The starting design was a 76-residue helical minibinder that lay against a Paenibacillaceae pectinesterase, mainly through its second and third helices. All structures and binding effects described here were predicted by computer, not measured.

Target sequence: MWVGREPLCEYATIQAAVDASERDNSGAPAAIYVLPGVYREQVVVYRSELSIVGIGHVELVMDRHARERGGDGEEIGTFATPTLFLGGSGLRLENVTVSNTAGPGEQVGQAIALTAHCDRAVFRCCTFRGHQDTLFTGPLPPAPQERKSFGGVPIREHHARYRQLYTHCRIEGTVDYIFGGAEACFERCELRSLARAGGASGGLSDGASGGERGGYVTAASTPQSGGAGYLFADCVLTAEPGVPAGSVYLGRPWREHARTVFAGCRMGAHIHPEGWHDWGRPDRRRTADYREYGTQPPPAAGERASWTVSQADGAYEAADWSKETMFADDWFWEADRGPAAYPNLRDDRPAAFKTERRDQL

Starting binder: MEELRKELSELYERVKETFSEEVLEAFFEKILEVIEEKKDDPEAMEEVKKSMERLVEIADEMLEEYEEEDEDEDEE

In silico complex, binder last:
Amino acid sequence: MWVGREPLCEYATIQAAVDASERDNSGAPAAIYVLPGVYREQVVVYRSELSIVGIGHVELVMDRHARERGGDGEEIGTFATPTLFLGGSGLRLENVTVSNTAGPGEQVGQAIALTAHCDRAVFRCCTFRGHQDTLFTGPLPPAPQERKSFGGVPIREHHARYRQLYTHCRIEGTVDYIFGGAEACFERCELRSLARAGGASGGLSDGASGGERGGYVTAASTPQSGGAGYLFADCVLTAEPGVPAGSVYLGRPWREHARTVFAGCRMGAHIHPEGWHDWGRPDRRRTADYREYGTQPPPAAGERASWTVSQADGAYEAADWSKETMFADDWFWEADRGPAAYPNLRDDRPAAFKTERRDQL
Amino acid sequence: MEELRKELSELYERVKETFSEEVLEAFFEKILEVIEEKKDDPEAMEEVKKSMERLVEIADEMLEEYEEEDEDEDEE
Repeated sequence: MWVGREPLCEYATIQAAVDASERDNSGAPAAIYVLPGVYREQVVVYRSELSIVGIGHVELVMDRHARERGGDGEEIGTFATPTLFLGGSGLRLENVTVSNTAGPGEQVGQAIALTAHCDRAVFRCCTFRGHQDTLFTGPLPPAPQERKSFGGVPIREHHARYRQLYTHCRIEGTVDYIFGGAEACFERCELRSLARAGGASGGLSDGASGGERGGYVTAASTPQSGGAGYLFADCVLTAEPGVPAGSVYLGRPWREHARTVFAGCRMGAHIHPEGWHDWGRPDRRRTADYREYGTQPPPAAGERASWTVSQADGAYEAADWSKETMFADDWFWEADRGPAAYPNLRDDRPAAFKTERRDQL
Repeated sequence: MEELRKELSELYERVKETFSEEVLEAFFEKILEVIEEKKDDPEAMEEVKKSMERLVEIADEMLEEYEEEDEDEDEE
């Protein structure tokens, strides 16, 4: 199926192609190829066994936010805001930028770019852009902390597991911009912290106790049942200009059994010296499982929060912290094929450029 | 018809280094499908030609972006 403005494209919108693929009852895998452009739509995918592949520069954009009012006059809430919702299993998203442009969380609250309420999903060479709550990996915790039901885009399928691979992706945000309870591996991704609105006077200082106005890369809600949680392997943590040094935590526990591991990551100076925040819930220090291995530059001795694991020295092995070890099966093997940075380019570049780069490997 | 086959062969040779095998197969299958169904429609055949030209434009844009990223990386 082909999406774009070209006359040979069967569909002008991504959702129209998705809808057509969901009417197909053959059970065969489907692929949607998207030509370059900006697609201003919310896309909701309930089917399994679907690939969405961007060709050249493809951006899916919406601007829904949690404080916006629905037809009933009530706030729509966080989980109604995703630009893209994925609810099936056996999914692939490749070379697509998914953006929520509603604005800074200080102004609009939570605004999701991707809700990945899905199992056996691969995200390759994608960019996810937002501010607060950019990427929700699912599943929802058993009960909301904020009084009412979670609401949002209707969930039609609950999975036994929520296994996800993000490879060569970029995720941008400010607060809790990767959150949820999935078993998610992020390998060779860039995690880019954005400046917060009003952030220059935001009350964060180098090495001091940051206030509640600091940024947070992650907010895991890992189920107690021993889900693998989040793994960030060989990632780079960056900041845009204007993000203060020491102002961004690696994570804070959205629920008691949050589990997050950073292994072999490079971290910019914006990362808070303590690394981890407890959400103002000291009881969660005993139940959260936060770990860091092989960080470059290494944190100073005793700098990280004392209730977390930090090994600058010792037996760190990259093979122990990989998608192959984390998942213990190879569900991602067929989906882990294709080019690293430009999925629509062959692995071999034009001779003038590829030969120089290839010889350096 | 002969001219079209030549154009398709030339397109393939021009873009085969830029796109994955999956994308190339999917695009050429689509083009061949439209040709088979609408070969007697001059407007449809003109649209096929424009789509082939568009694929070359996309390939050239991707190569330009790739060159810019390599320069930025080498400057780091």

The binder's Phe19, Val23, Ala26 and Phe27 covered a hydrophobic patch formed by target Trp2, Tyr33 and Ile55. On either side, binder Glu22 and Lys30 made salt bridges to target Arg92 and Glu10. Along helix 3, Arg54 paired with target Glu6, Ile58 and Met62 rested on target Pro36 and Gly56, and Tyr66 and Asp70 reached target Tyr342 and Arg357. Each round mutated the best design so far, the incumbent.

## Round 1: Lys30 and Tyr66

K30Y + Y66F ranked lower than the starting design. Tyr30 kept the packing on target Trp2, Leu8 and Glu10, but traded the salt bridge for a hydrogen bond to the Leu8 backbone. Phe66 left target Tyr342 as the binder shifted. Either loss could have contributed.

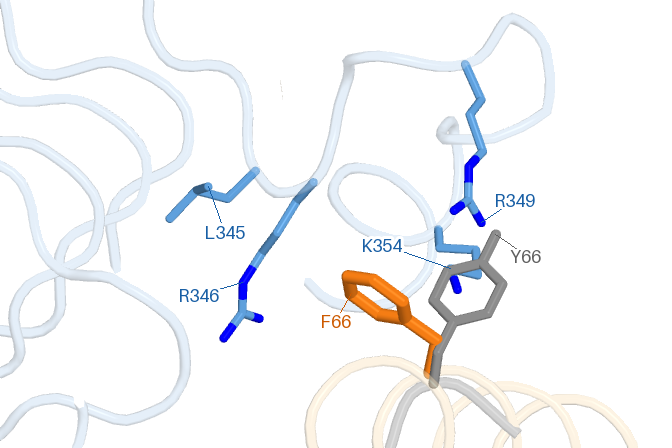
Y66F near target Arg349 and Lys354, with the old binder overlaid on the new pose (old side chain gray, new orange, target residues blue). In every panel, a dashed line is a polar contact in that particular model; the text follows the consensus of the predictions, so the two can differ.

## Round 2: Glu17 and Val23

E17Y + V23W was computed to be strongly unfavorable, and the binder could no longer be placed reliably. Glu17 had only grazed the target, whereas Val23 had nestled against target Tyr33 and Ile55. An indole too bulky for that space seemed the likelier cause.

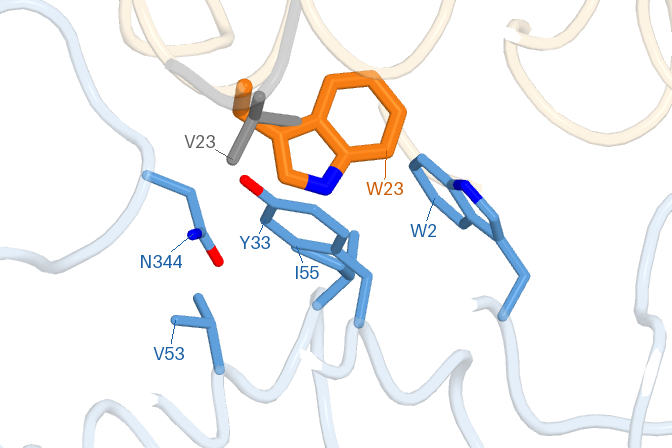
V23W among target Trp2, Tyr33, Val53 and Ile55.

## Round 3: Glu22 and Asp70

Predicted binding was much weaker with E22I + D70E. Glu22 had hydrogen-bonded to target Tyr33 and paired with target Arg92, neither of which isoleucine can do. Glu70 kept its charge but lost the bridge to target Arg357, so polar links disappeared from both helices at once.

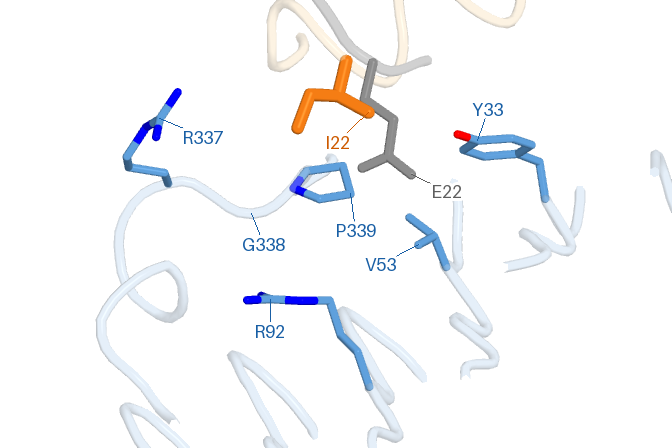
E22I beside target Tyr33, Arg92, Arg337 and Gly338.

## Round 4: Phe19 and Phe27

F19V + F27Y ranked about level with the incumbent and was not kept. The smaller Val19 lost hold of target Ile55, while Tyr27 preserved the aromatic packing on target Trp2. Binder Ser51 gained a hydrogen bond to target Glu6, so the missing contact may have been either minor or compensated.

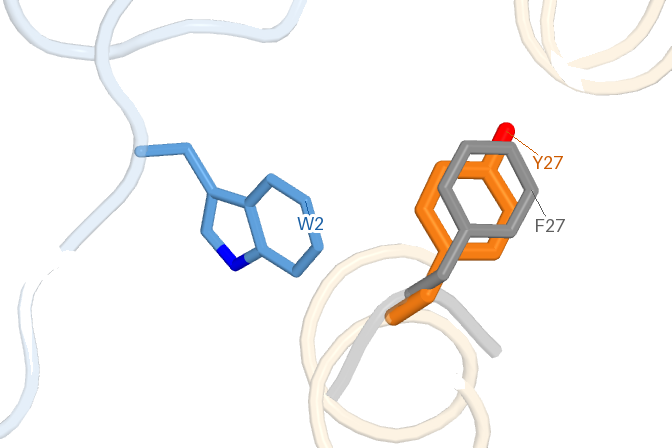
F27Y next to target Trp2.

## Round 5: Arg54 and Ile58

R54K + I58M was predicted to destabilize the complex. Lys54 still touched target Glu6 but made no salt bridge, suggesting that arginine's reach and geometry mattered beyond its charge. Met58 spread from target Pro36 onto Leu35 and Ile55, while binder Tyr66 slipped off target Tyr342. The broader packing apparently did not cover the losses.

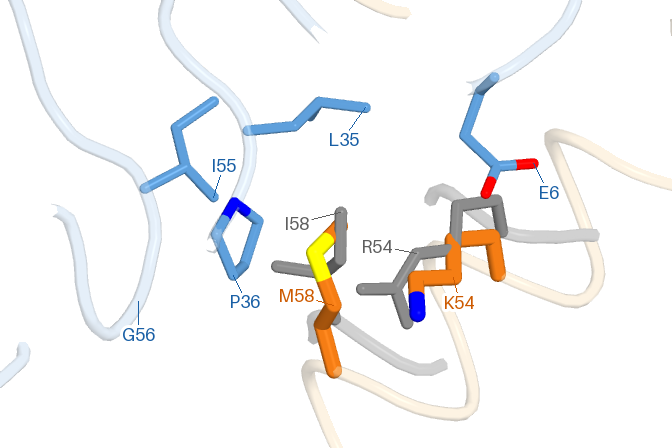
R54K + I58M with target Glu6, Leu35, Pro36 and Ile55.

## Round 6: Ile58, Glu67 and Asp70

I58M + E67L + D70S was inferior by the score. Met58 lay against target Pro36 and Ile55, position 67 remained unengaged, and Ser70 gave up the bridge to target Arg357. Binder Glu65 gained a hydrogen bond to target His57. Two setbacks now cast suspicion on Met58, though neither isolated it.

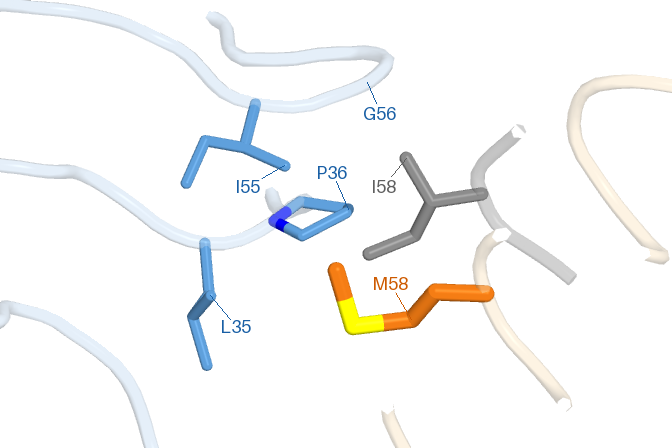
I58M near target Leu35, Pro36, Ile55 and Gly56.

## Round 7: Tyr66 and Asp70

Y66H + D70E left predicted binding essentially unchanged, and the incumbent stayed. His66 kept a ring against target Tyr342, while Glu70 again failed to pair with target Arg357. That bridge therefore looked dispensable, pointing to E22I as the main problem in round 3.

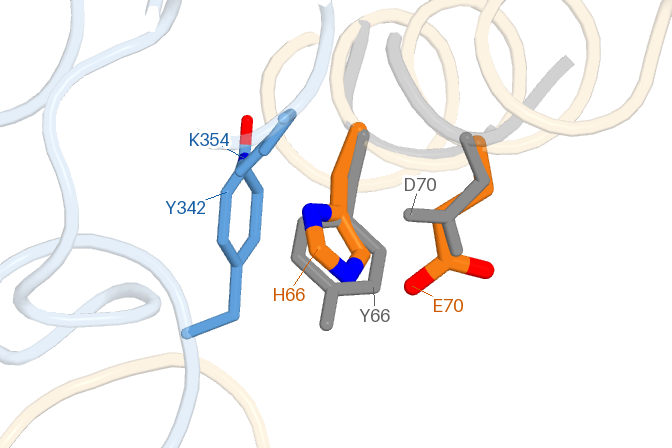
Y66H + D70E near target Tyr342 and Lys354, with the old binder superimposed on the new pose.

## Round 8: Val23 and Ser51

V23A + S51A ranked far lower. Ala23 still met target Tyr33 but fell short of Ile55, whereas Ala51 retained serine's contact with target Leu8. In the shifted pose, binder Tyr66 left target Tyr342 and binder Glu65 bonded to target His57. An underfilled hydrophobic patch at position 23 was a plausible explanation.

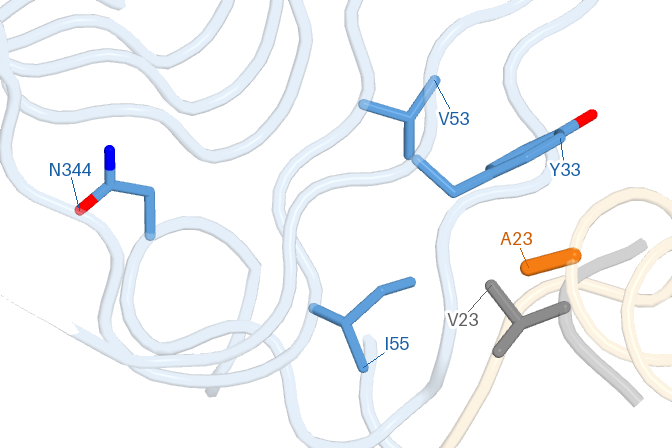
V23A facing target Tyr33, Val53 and Ile55.

## Round 9: Thr18, Val23 and Met62

T18E + V23M + M62F was predicted to destabilize the complex severely. Met23 reached additionally to target Trp2, Phe62 moved from target Gly56 to Tyr342 and Leu345, and Glu18 stayed peripheral. Meanwhile, binder Phe19 lost target Ile55, and binder Glu22 lost both its packing and its hydrogen bond with target Tyr33. The larger side chains may have levered helix 2 out of place.

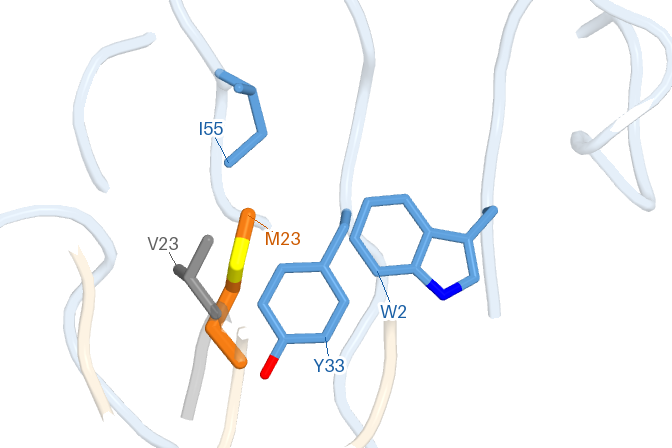
V23M with target Trp2, Tyr33 and Ile55, the old binder overlaid on the new pose.

## Round 10: Tyr66 and Glu69

Y66W + E69N was computed to be roughly neutral and was dropped. Trp66 leaned on target Tyr342 as tyrosine had, and Asn69 picked up a contact with target Thr355. Extra bulk and contact at this end of helix 3 seemed to buy little.

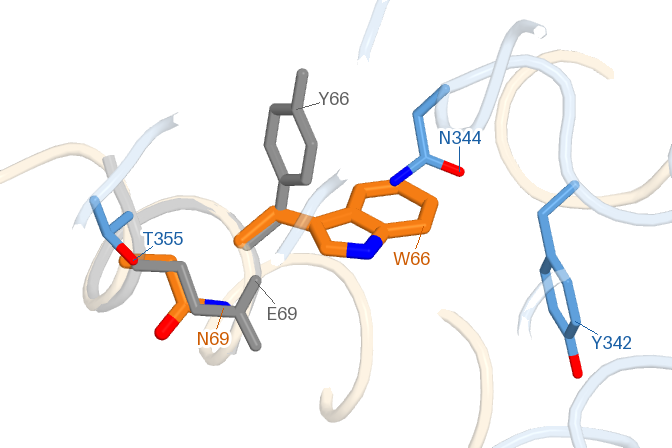
Y66W + E69N near target Tyr342 and Thr355, with the old binder superimposed on the new pose.

## Round 11: Lys50, Met62 and Tyr66

Predicted binding was stronger with K50Q + M62L + Y66A, which became the incumbent. Leu62 kept the contact with target Gly56 and added His57, which binder Glu65 now both packed against and hydrogen-bonded. Ala66 gave up target Tyr342, and Gln50 only brushed target Pro7.

A branched leucine and the removal of a large ring may have let helix 3 settle better, but no mutation could be credited alone. The Glu65 hydrogen bond was not sufficient, having also appeared in rounds 6 and 8.

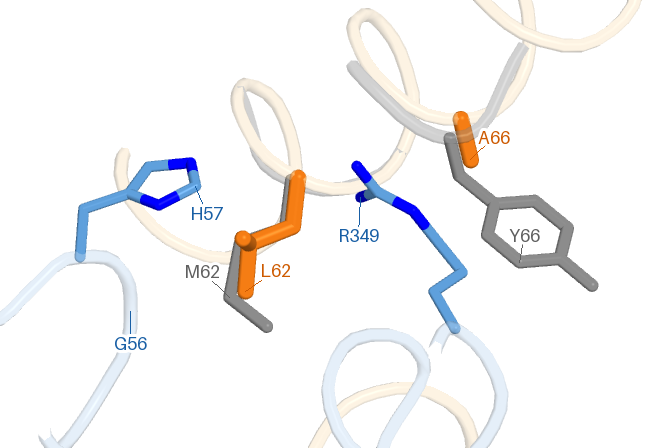
M62L + Y66A with target Gly56, His57 and Arg349, the old binder overlaid on the new pose.

## Round 12: Thr18, Glu69 and Asp70

T18S + E69A + D70E ranked alongside the new incumbent without replacing it. Ala69 removed a salt bridge that Glu69 had formed with target Arg349, while positions 18 and 70 had little or no contact before or after. Once more, an ion pair near the binder's acidic tail appeared expendable.

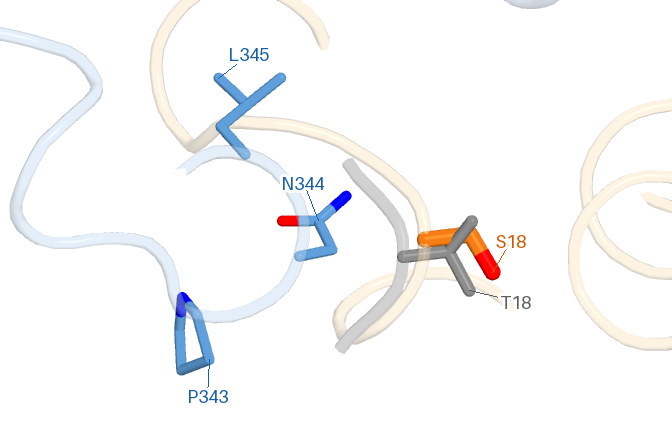
T18S near target Pro343, Asn344 and Leu345.

## Round 13: Glu17 and Thr18

E17D + T18V made no appreciable difference to predicted binding and was not carried forward. Neither acid at position 17 held a lasting contact, and Val18 merely skimmed target Tyr342 and Leu345. This end of helix 1 probably sat too far out for such modest changes to matter.

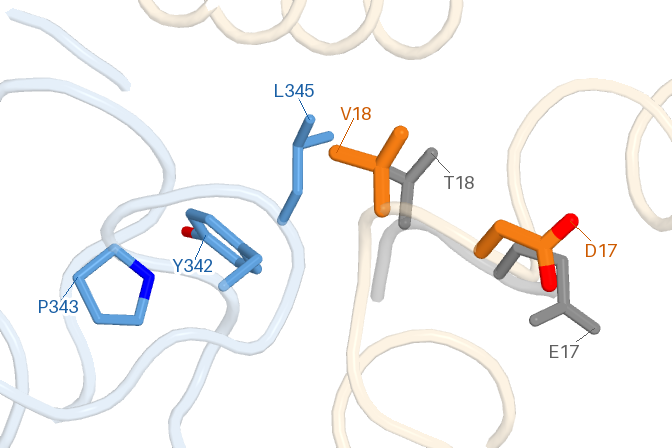
E17D + T18V with target Tyr342, Pro343 and Leu345.

## Round 14: Glu47 and Ser51

E47A + S51G was superior by the score and was kept. Ala47 rested on target Pro7 as glutamate had, while Gly51 retained only a faint contact with target Leu8. These contacts did not explain the gain. Smaller residues may have accommodated the target loop better, or removing an acid may have helped near target Glu6.

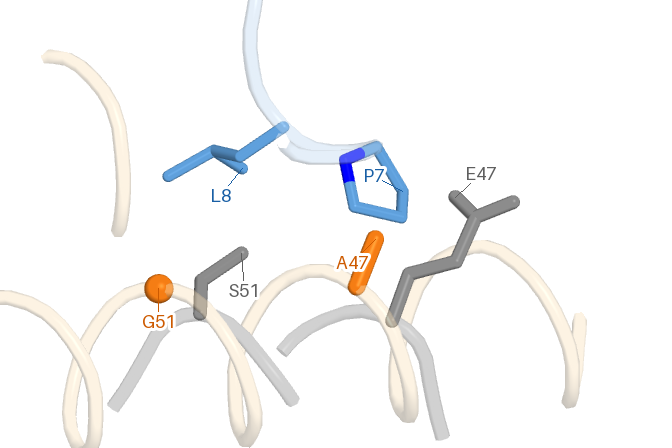
E47A + S51G beside target Pro7 and Leu8.

The best design overall ranked higher than the start and had a confidently predicted interface. It carried E47A + K50Q + S51G + M62L + Y66A.

Final binder: MEELRKELSELYERVKETFSEEVLEAFFEKILEVIEEKKDDPEAMEAVKQGMERLVEIADELLEEAEEEDEDEDEE

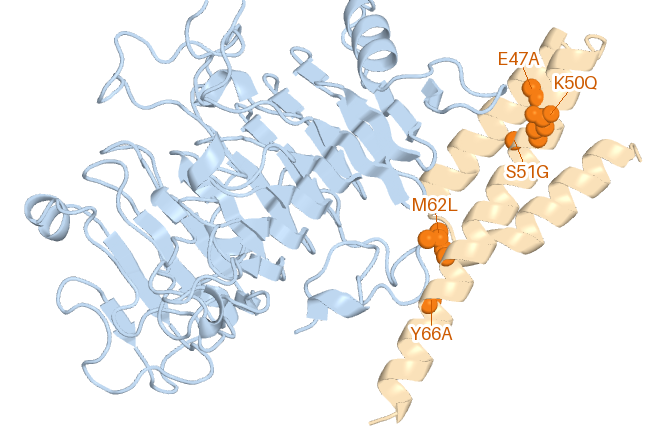
The final complex, with the target pale blue, the binder pale orange and side chains that differ from the start as orange spheres.

Since mutations always came in groups, the preferences at single positions remained inferences. On helix 2, the predictions favored a compact valine at 23 against target Tyr33 and Ile55, an aromatic ring at 27 on target Trp2, and complementary charges on either side: Glu22 for target Arg92 and Lys30 for target Glu10.

On helix 3, they favored small residues at 47 and 51, Arg54 for target Glu6, and branched aliphatics at 58 and 62 over target Pro36, Ile55, Gly56 and Phe353, with binder Glu65 engaging target His57. A ring at 66 and salt bridges from 69 or 70 appeared optional. The designs to avoid were those that broke the salt bridges from 30 or 54 and, above all, those that removed the acid at 22 or changed the size of Val23.